Q: What chemical problem does this site pose?

A: The target, a BrnT family toxin from an Acidobacteriota bacterium, presents aromatic and aliphatic side chains beside acidic ones. A binder must cover the greasy parts while leaving charges and backbone groups with water or a partner. Everything said here about structures and binding is computed, not measured.

Q: The binder is a nanobody, and both chains are numbered sequentially.

Target: MFRWDESKREKVIAEHGVDFAGIEDVFDDPFGVYYDDFNHSGEEMRYAVIGKTARYGLVILIFSAQGEEIRFITARRAEKWMVKKYERQRKRY

Starting design, the first running best: QVQLQESGGGLVQPGGSLRLSCAASGTPNAFRVAGWYRQAPGKERELVASIVIGLPGKYAESVEGRFTISRDNVKNTLYLQMNSLKPEDTAMYYCRDWVSGSWGQGTQVTVSS

Backbone model:
Amino acid sequence: MFRWDESKREKVIAEHGVDFAGIEDVFDDPFGVYYDDFNHSGEEMRYAVIGKTARYGLVILIFSAQGEEIRFITARRAEKWMVKKYERQRKRY
Amino acid sequence: QVQLQESGGGLVQPGGSLRLSCAASGTPNAFRVAGWYRQAPGKERELVASIVIGLPGKYAESVEGRFTISRDNVKNTLYLQMNSLKPEDTAMYYCRDWVSGSWGQGTQVTVSS
């Protein structure tokens, strides 16, 4: 279901203070905002979701959806402009 | 626990159309990341269409332009509209909710030559 590279998980914790294992609930946020992750070529399509997590509040997760799994690529807490995008979408609902 | 049930399969002539449905229960918000797969006898299951909520669907080359994936938030249902069907589209079709990891039981599509 959800996968990630363990060495990348450790790197993201060290660099961003966010653990992949602690953000799977980003997909439960009914107000999550999804984007194609532009400028990636090749066979793997990447996406971004900005959504709420219990552990970290609002985060951005970059993931791929290929084959039968969602693979986490990188994640961090949302920046100010991401918060504004999230709030704009929530108001439309 | 999310459960999925496909329907809408059947026997159809080449050039015909079918609409598959996949109804979800156990969650009000299924199919935020989802896909339709098919498996022909003796072959591996292959992804034919996928969707991420709010974004256009993606398709295998073999079905591009003929199949359309969509979802209905109110009915909590994923659809696959299949047009211009060919004998090589004959397979068991499965839906999947990628977030929960749930699979449906499958619905048979048979396109007679």

In the opening round, is V52Y predicted to bind less or more avidly?

A: Far less avidly. The binder's Val52, in CDR2, rests against the target's Tyr34 and Tyr47. With tyrosine no reliable pose emerges, perhaps because the ring lacks room.

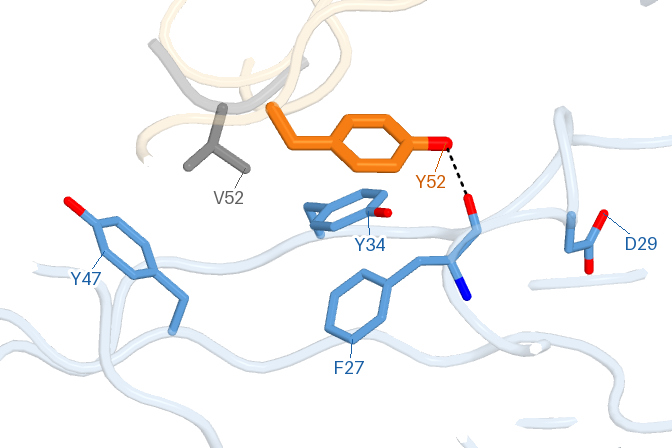
V52Y near the target's Phe27, Asp29, Tyr34 and Tyr47, with the old side chain gray, the new one orange and target residues blue. Here and below, any dashes link polar atoms that lie close in one sampled model; some don't hold up in repeat predictions, and the text doesn't count them.

Q: Is the predicted effect of V99Y on affinity positive, negative or null?

A: Strongly negative. Val99 in CDR3 makes a hydrophobic contact with the target's Phe27. The tyrosine variant has no dependable placement, so excess bulk is only a possible explanation.

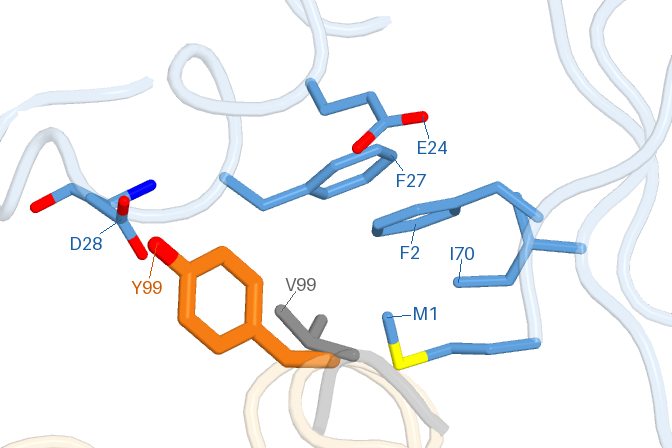
V99Y laid onto the earlier pose, near the target's Phe2, Phe27 and Ile70.

Q: True or false: R96Q is expected to outperform the running best.

A: False, it falls far behind. Arg96 in CDR3 lies against the target's Glu68 and hydrogen-bonds to its backbone. Glutamine leaves the pose uncertain; being shorter and neutral, it probably suits this acidic loop poorly.

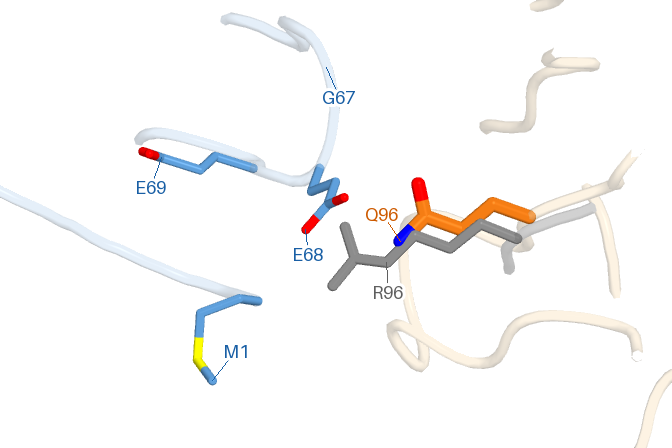
R96Q beside the target's Gly67, Glu68 and Glu69.

Q: Is R32N modelled as binding less or more avidly?

A: Much less avidly. Arg32 in CDR1 hydrogen-bonds to the backbone of the target's Phe27. Asparagine can also donate hydrogen bonds but has less reach, and no convincing complex forms.

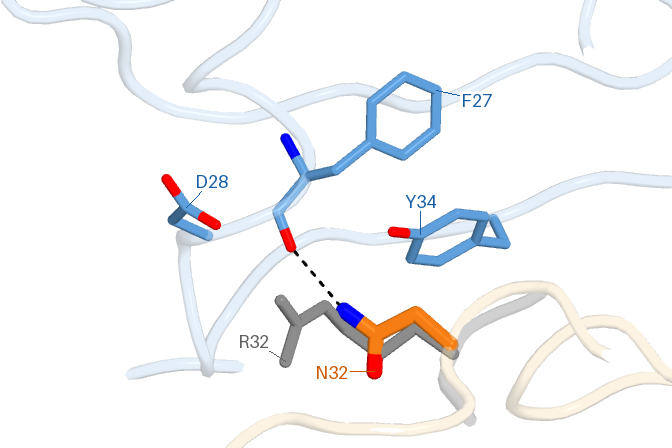
R32N near the target's Phe27, Asp28 and Tyr34.

Q: What is the computed effect of V33L on affinity?

A: About null. Val33 in CDR1 contacts the target's Phe63 and Ile70; leucine keeps Phe63 and exchanges Ile70 for Phe27 and Tyr34. The binder's Ser50 gains a hydrogen bond to the target's Tyr47, while its Trp98 loses part of its loop contact. The gains and losses may cancel.

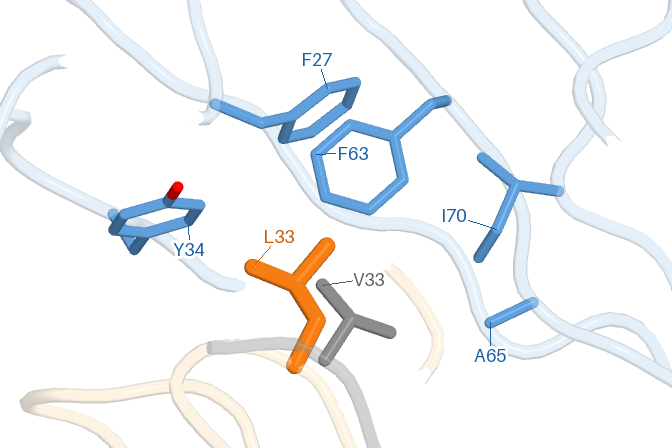
V33L among the target's Phe27, Tyr34, Phe63 and Ile70.

Q: True or false: V52W is predicted to beat the running best.

A: False, it does far worse. Valine's fit against the target's Tyr34 and Tyr47 gives way to an unresolved pose, again suggesting little room for a ring.

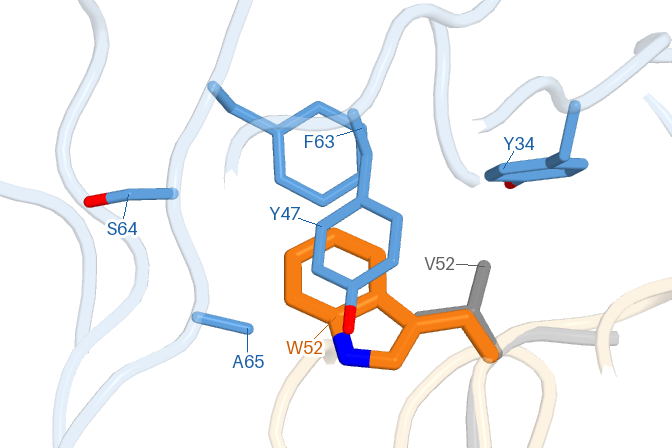
V52W laid onto the earlier pose, near the target's Tyr34, Tyr47 and Phe63.

Q: Should V52L bind less or more avidly, by prediction?

A: Far less avidly. Leucine is just one carbon larger, yet it too yields no trustworthy pose. The spot beside the target's tyrosines seems to need valine's small, beta-branched shape as well as its hydrophobicity.

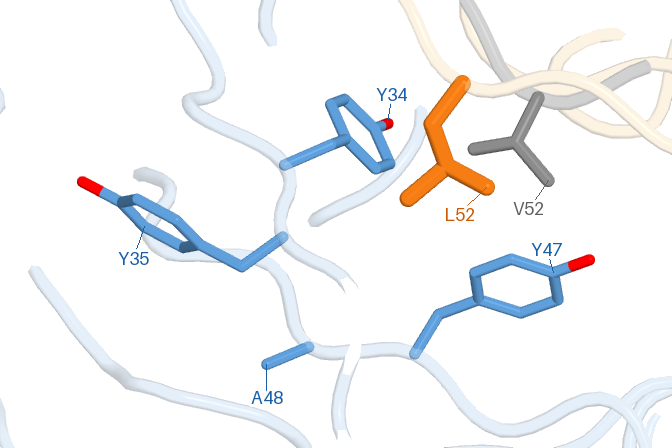
V52L near the target's Tyr34, Tyr35 and Tyr47.

Q: Is the expected effect of A30G positive, negative or null?

A: Positive, and it becomes the running best. Neither alanine nor glycine at this CDR1 position touches the target consistently, so contacts do not explain the gain. Glycine may let the loop adopt a more suitable backbone shape.

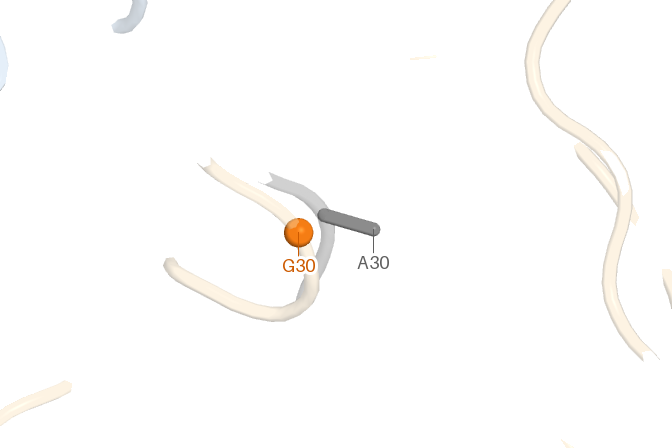
A30G, with no target residue close enough to be drawn.

Q: True or false: adding G101S is predicted to outperform that design.

A: False, they roughly tie. Gly101 in CDR3 only grazes the target's Met1, whereas serine leans on it and hydrogen-bonds to its backbone. A bond at a chain end may merely replace one to water. Glycine stays.

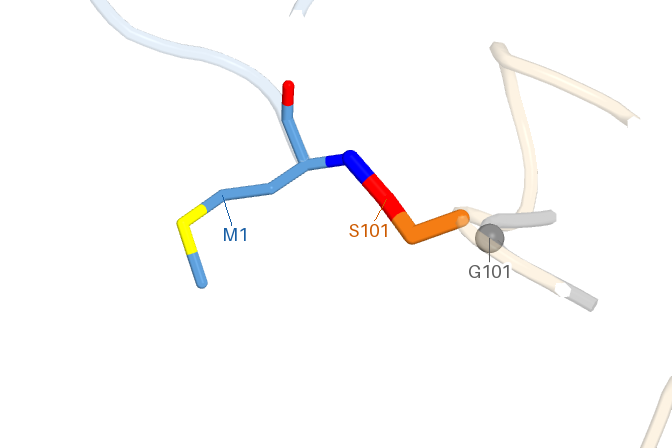
G101S beside the target's Met1.

Q: Does L55I come out less or more avid in the predictions?

A: About equally avid. Leu55 in CDR2 lies across the target's Tyr34, Tyr35, Asp36 and Tyr47, and isoleucine covers the same residues. Branching seems to matter little here, and leucine is kept.

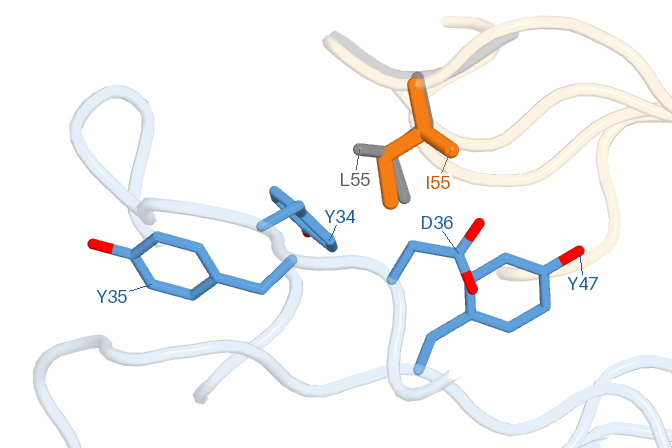
L55I against the target's Tyr34, Tyr35, Asp36 and Tyr47.

Q: What effect on affinity is computed for R32I?

A: A large negative one. In the running best, Arg32 touches the target's Pro30. The variant docks differently, with isoleucine against the target's Tyr47 and Ala65, which suggests that arginine helps set the binder's orientation.

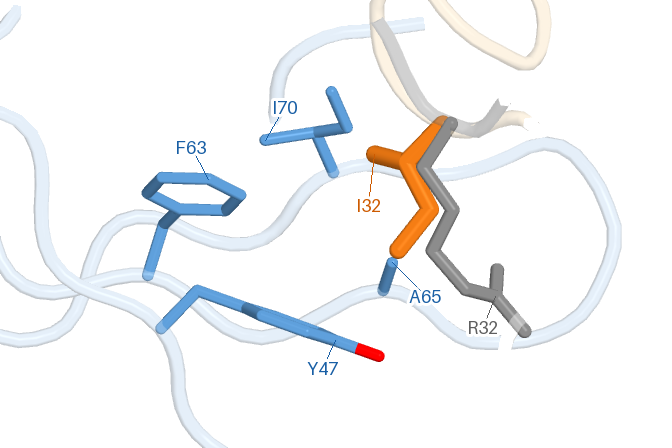
R32I, with the old binder laid onto the new pose, near the target's Tyr47, Phe63 and Ala65.

Q: True or false: V99A is expected to outperform the running best.

A: False, it underperforms badly. Alanine still touches the target's Phe27, but neighbouring contacts shift: despite some new ones, the binder's Val33 leaves the target's Ile70, and Arg96 no longer lies against the target's Glu68. With tyrosine also faring poorly, valine's size appears well matched.

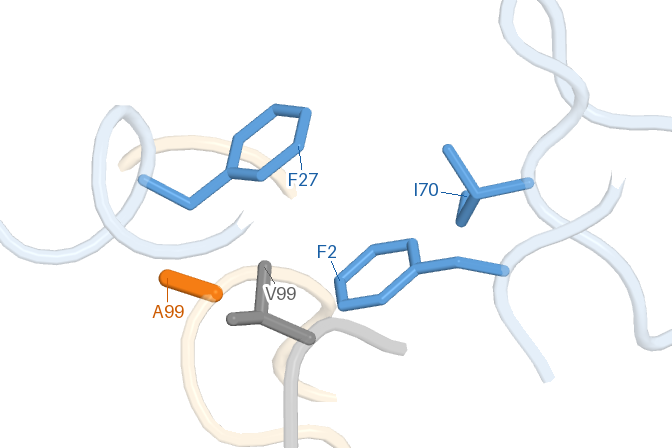
V99A near the target's Phe2, Phe27 and Ile70.

Q: Is K58R predicted to bind less or more avidly?

A: More avidly, so it joins A30G in the running best. Lys58 in CDR2 forms a salt bridge with the target's Asp36 and contacts its Met45. Arginine keeps both and adds a hydrogen bond to the target's Tyr47. Its broad guanidinium group can serve several partners at once, which may explain the gain.

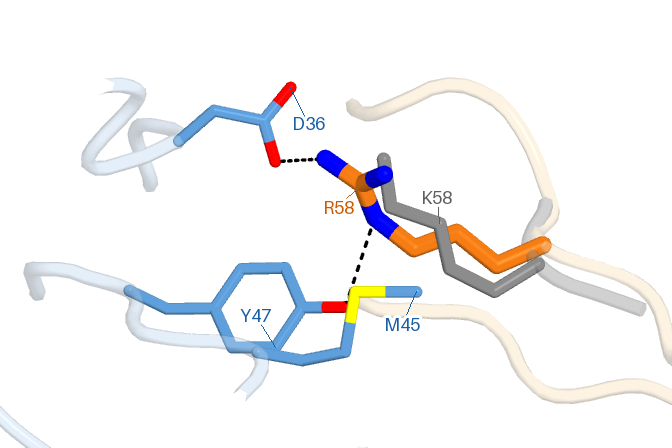
K58R with the target's Asp36, Met45 and Tyr47.

Q: Is the modelled effect of W98L positive, negative or null?

A: Positive, and it is carried forward too. Trp98 in CDR3 spans the target's Ala65 through Ile70, with a backbone hydrogen bond to its Met1. Leucine gives up that bond, Gln66 and Gly67, but keeps the rest. Meanwhile the binder's Arg45 forms a salt bridge with the target's Glu68, its Leu47 reaches the target's Gln66, and its Val33 meets the target's Phe27. The smaller side chain plausibly lets its neighbours settle closer.

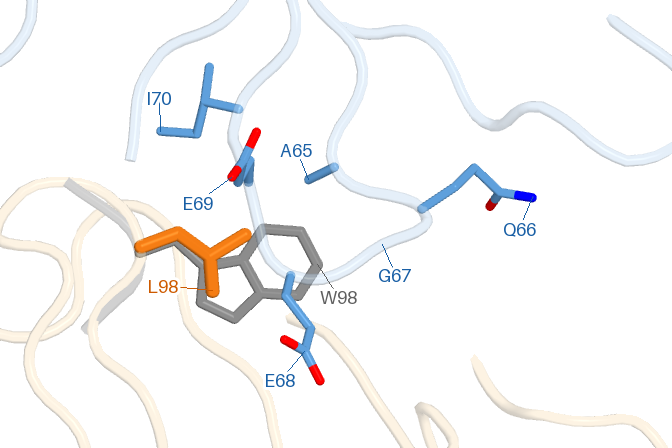
W98L along the target's Ala65 through Ile70.

Q: True or false: L55Y would outperform the running best, as predicted.

A: False, it trails by a wide margin. Tyrosine hydrogen-bonds to the backbone of the target's Tyr34, Tyr35 and Asp36, but loses leucine's contact with the target's Tyr47. The new bonds apparently cannot make up for a poorer hydrophobic fit.

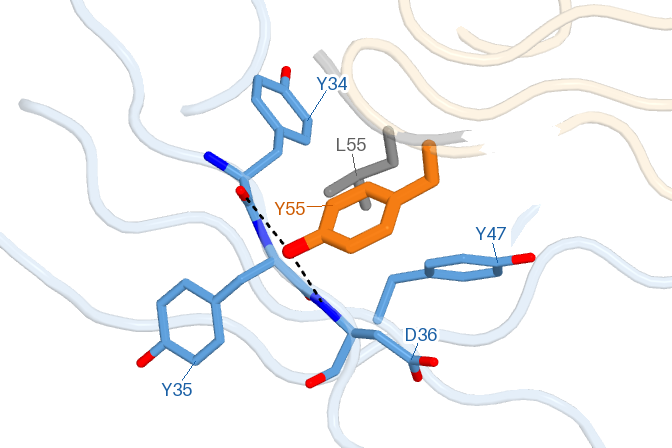
L55Y beside the target's Tyr34, Tyr35, Asp36 and Tyr47.

Q: Is L55A expected to bind less or more avidly?

A: Less avidly. Alanine keeps the target's Tyr47 but no longer reaches Tyr34, Tyr35 or Asp36. A new salt bridge from the binder's Arg96 to the target's Glu68 does not rescue it. This position seems to need enough aliphatic bulk to span the whole patch.

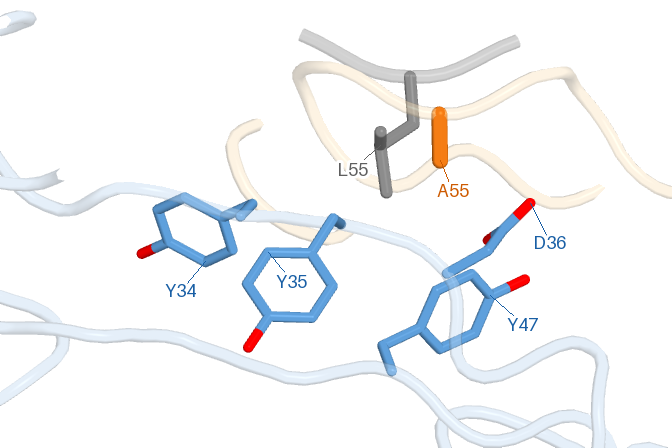
L55A facing the target's Tyr34, Tyr35, Asp36 and Tyr47.

Q: What is the predicted effect of R32Y on affinity?

A: Strongly negative. Arginine here only brushes the target's Phe27, Asp29, Pro30 and Tyr34, and so does tyrosine, leaving the drop unexplained by contacts. Every replacement tried here removes a positive charge near the target's Asp29, which could be the common cause.

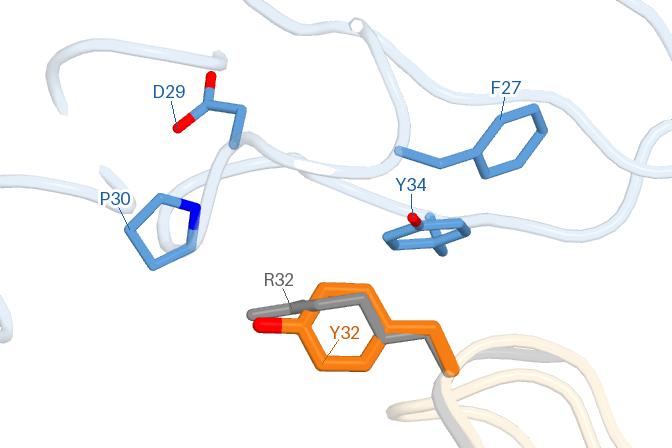
R32Y near the target's Phe27, Asp29, Pro30 and Tyr34.

Q: True or false: L98H is computed to outperform the running best.

A: False, it underperforms. Histidine restores the backbone bond to the target's Met1 but retains only Ile70 of leucine's partners. The binder's Tyr37 also loses its hydrogen bond to the target's Gly67, and the Val33 and Leu47 contacts gained with W98L disappear. A flat, polar ring probably fits this loop less well.

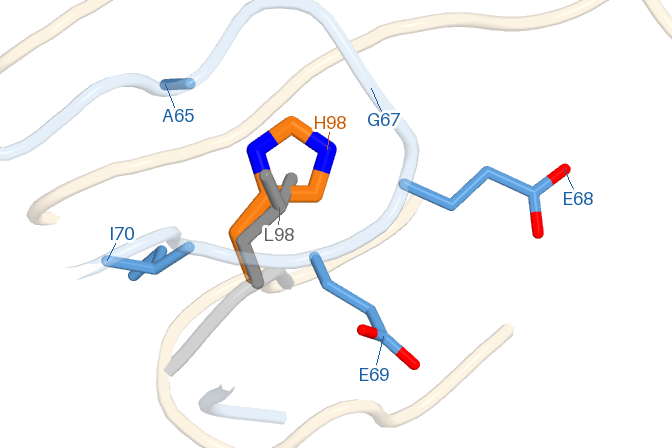
L98H near the target's Ala65, Glu68, Glu69 and Ile70.

Q: Is S50N predicted to bind less or more avidly?

A: About equally, so serine stays. Ser50 in CDR2 skims the target's Tyr47, and asparagine skims Ala65 as well. The binder's Arg96 gains a salt bridge with the target's Glu68, with no evident benefit.

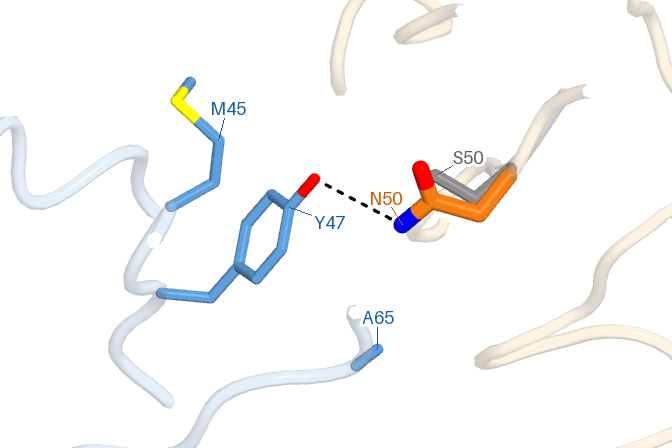
S50N near the target's Met45, Tyr47 and Ala65.

Q: Which design is best overall?

A: The one carrying A30G+K58R+W98L. It is predicted to bind far better than the start, with a confidently modelled interface.

Final design: QVQLQESGGGLVQPGGSLRLSCAASGTPNGFRVAGWYRQAPGKERELVASIVIGLPGRYAESVEGRFTISRDNVKNTLYLQMNSLKPEDTAMYYCRDLVSGSWGQGTQVTVSS

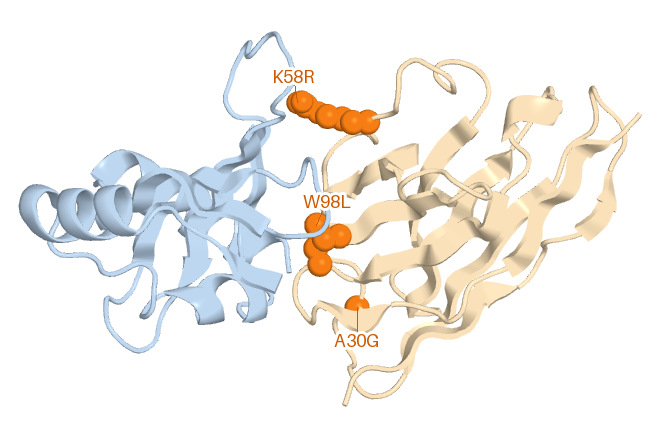
The final complex, with the target pale blue, the binder pale orange and the side chains that differ from the start as orange spheres.

Q: What does this target want from a binder?

A: The predictions favor compact aliphatic side chains on its hydrophobic surface. The binder's Val52, Ile53 and Leu55 cover the target's Tyr34 region, its Val33 meets the target's Phe27, Phe63 and Ile70, and its Val99 also contacts Phe27. Valine is preferred at 52 and 99, while 33 tolerates leucine and 55 isoleucine. Leucine at 98 suits the target's Ala65 to Ile70 stretch.

Around these, they favor arginines: Arg58 at the target's Asp36, Arg96 and the framework's Arg45 at its Glu68, and Arg32 despite its light contacts. The framework's Tyr37, Leu47 and Trp103 also meet the target's loop around Gly67, and glycine is preferred at binder position 30.

They disfavor aromatic rings at binder positions 52, 55, 98 and 99, even leucine at 52, alanine at 55 or 99, and neutral replacements for Arg32 or Arg96. An extra hydrogen bond or salt bridge does not by itself promise better predicted binding, particularly when it comes with a loss of hydrophobic fit.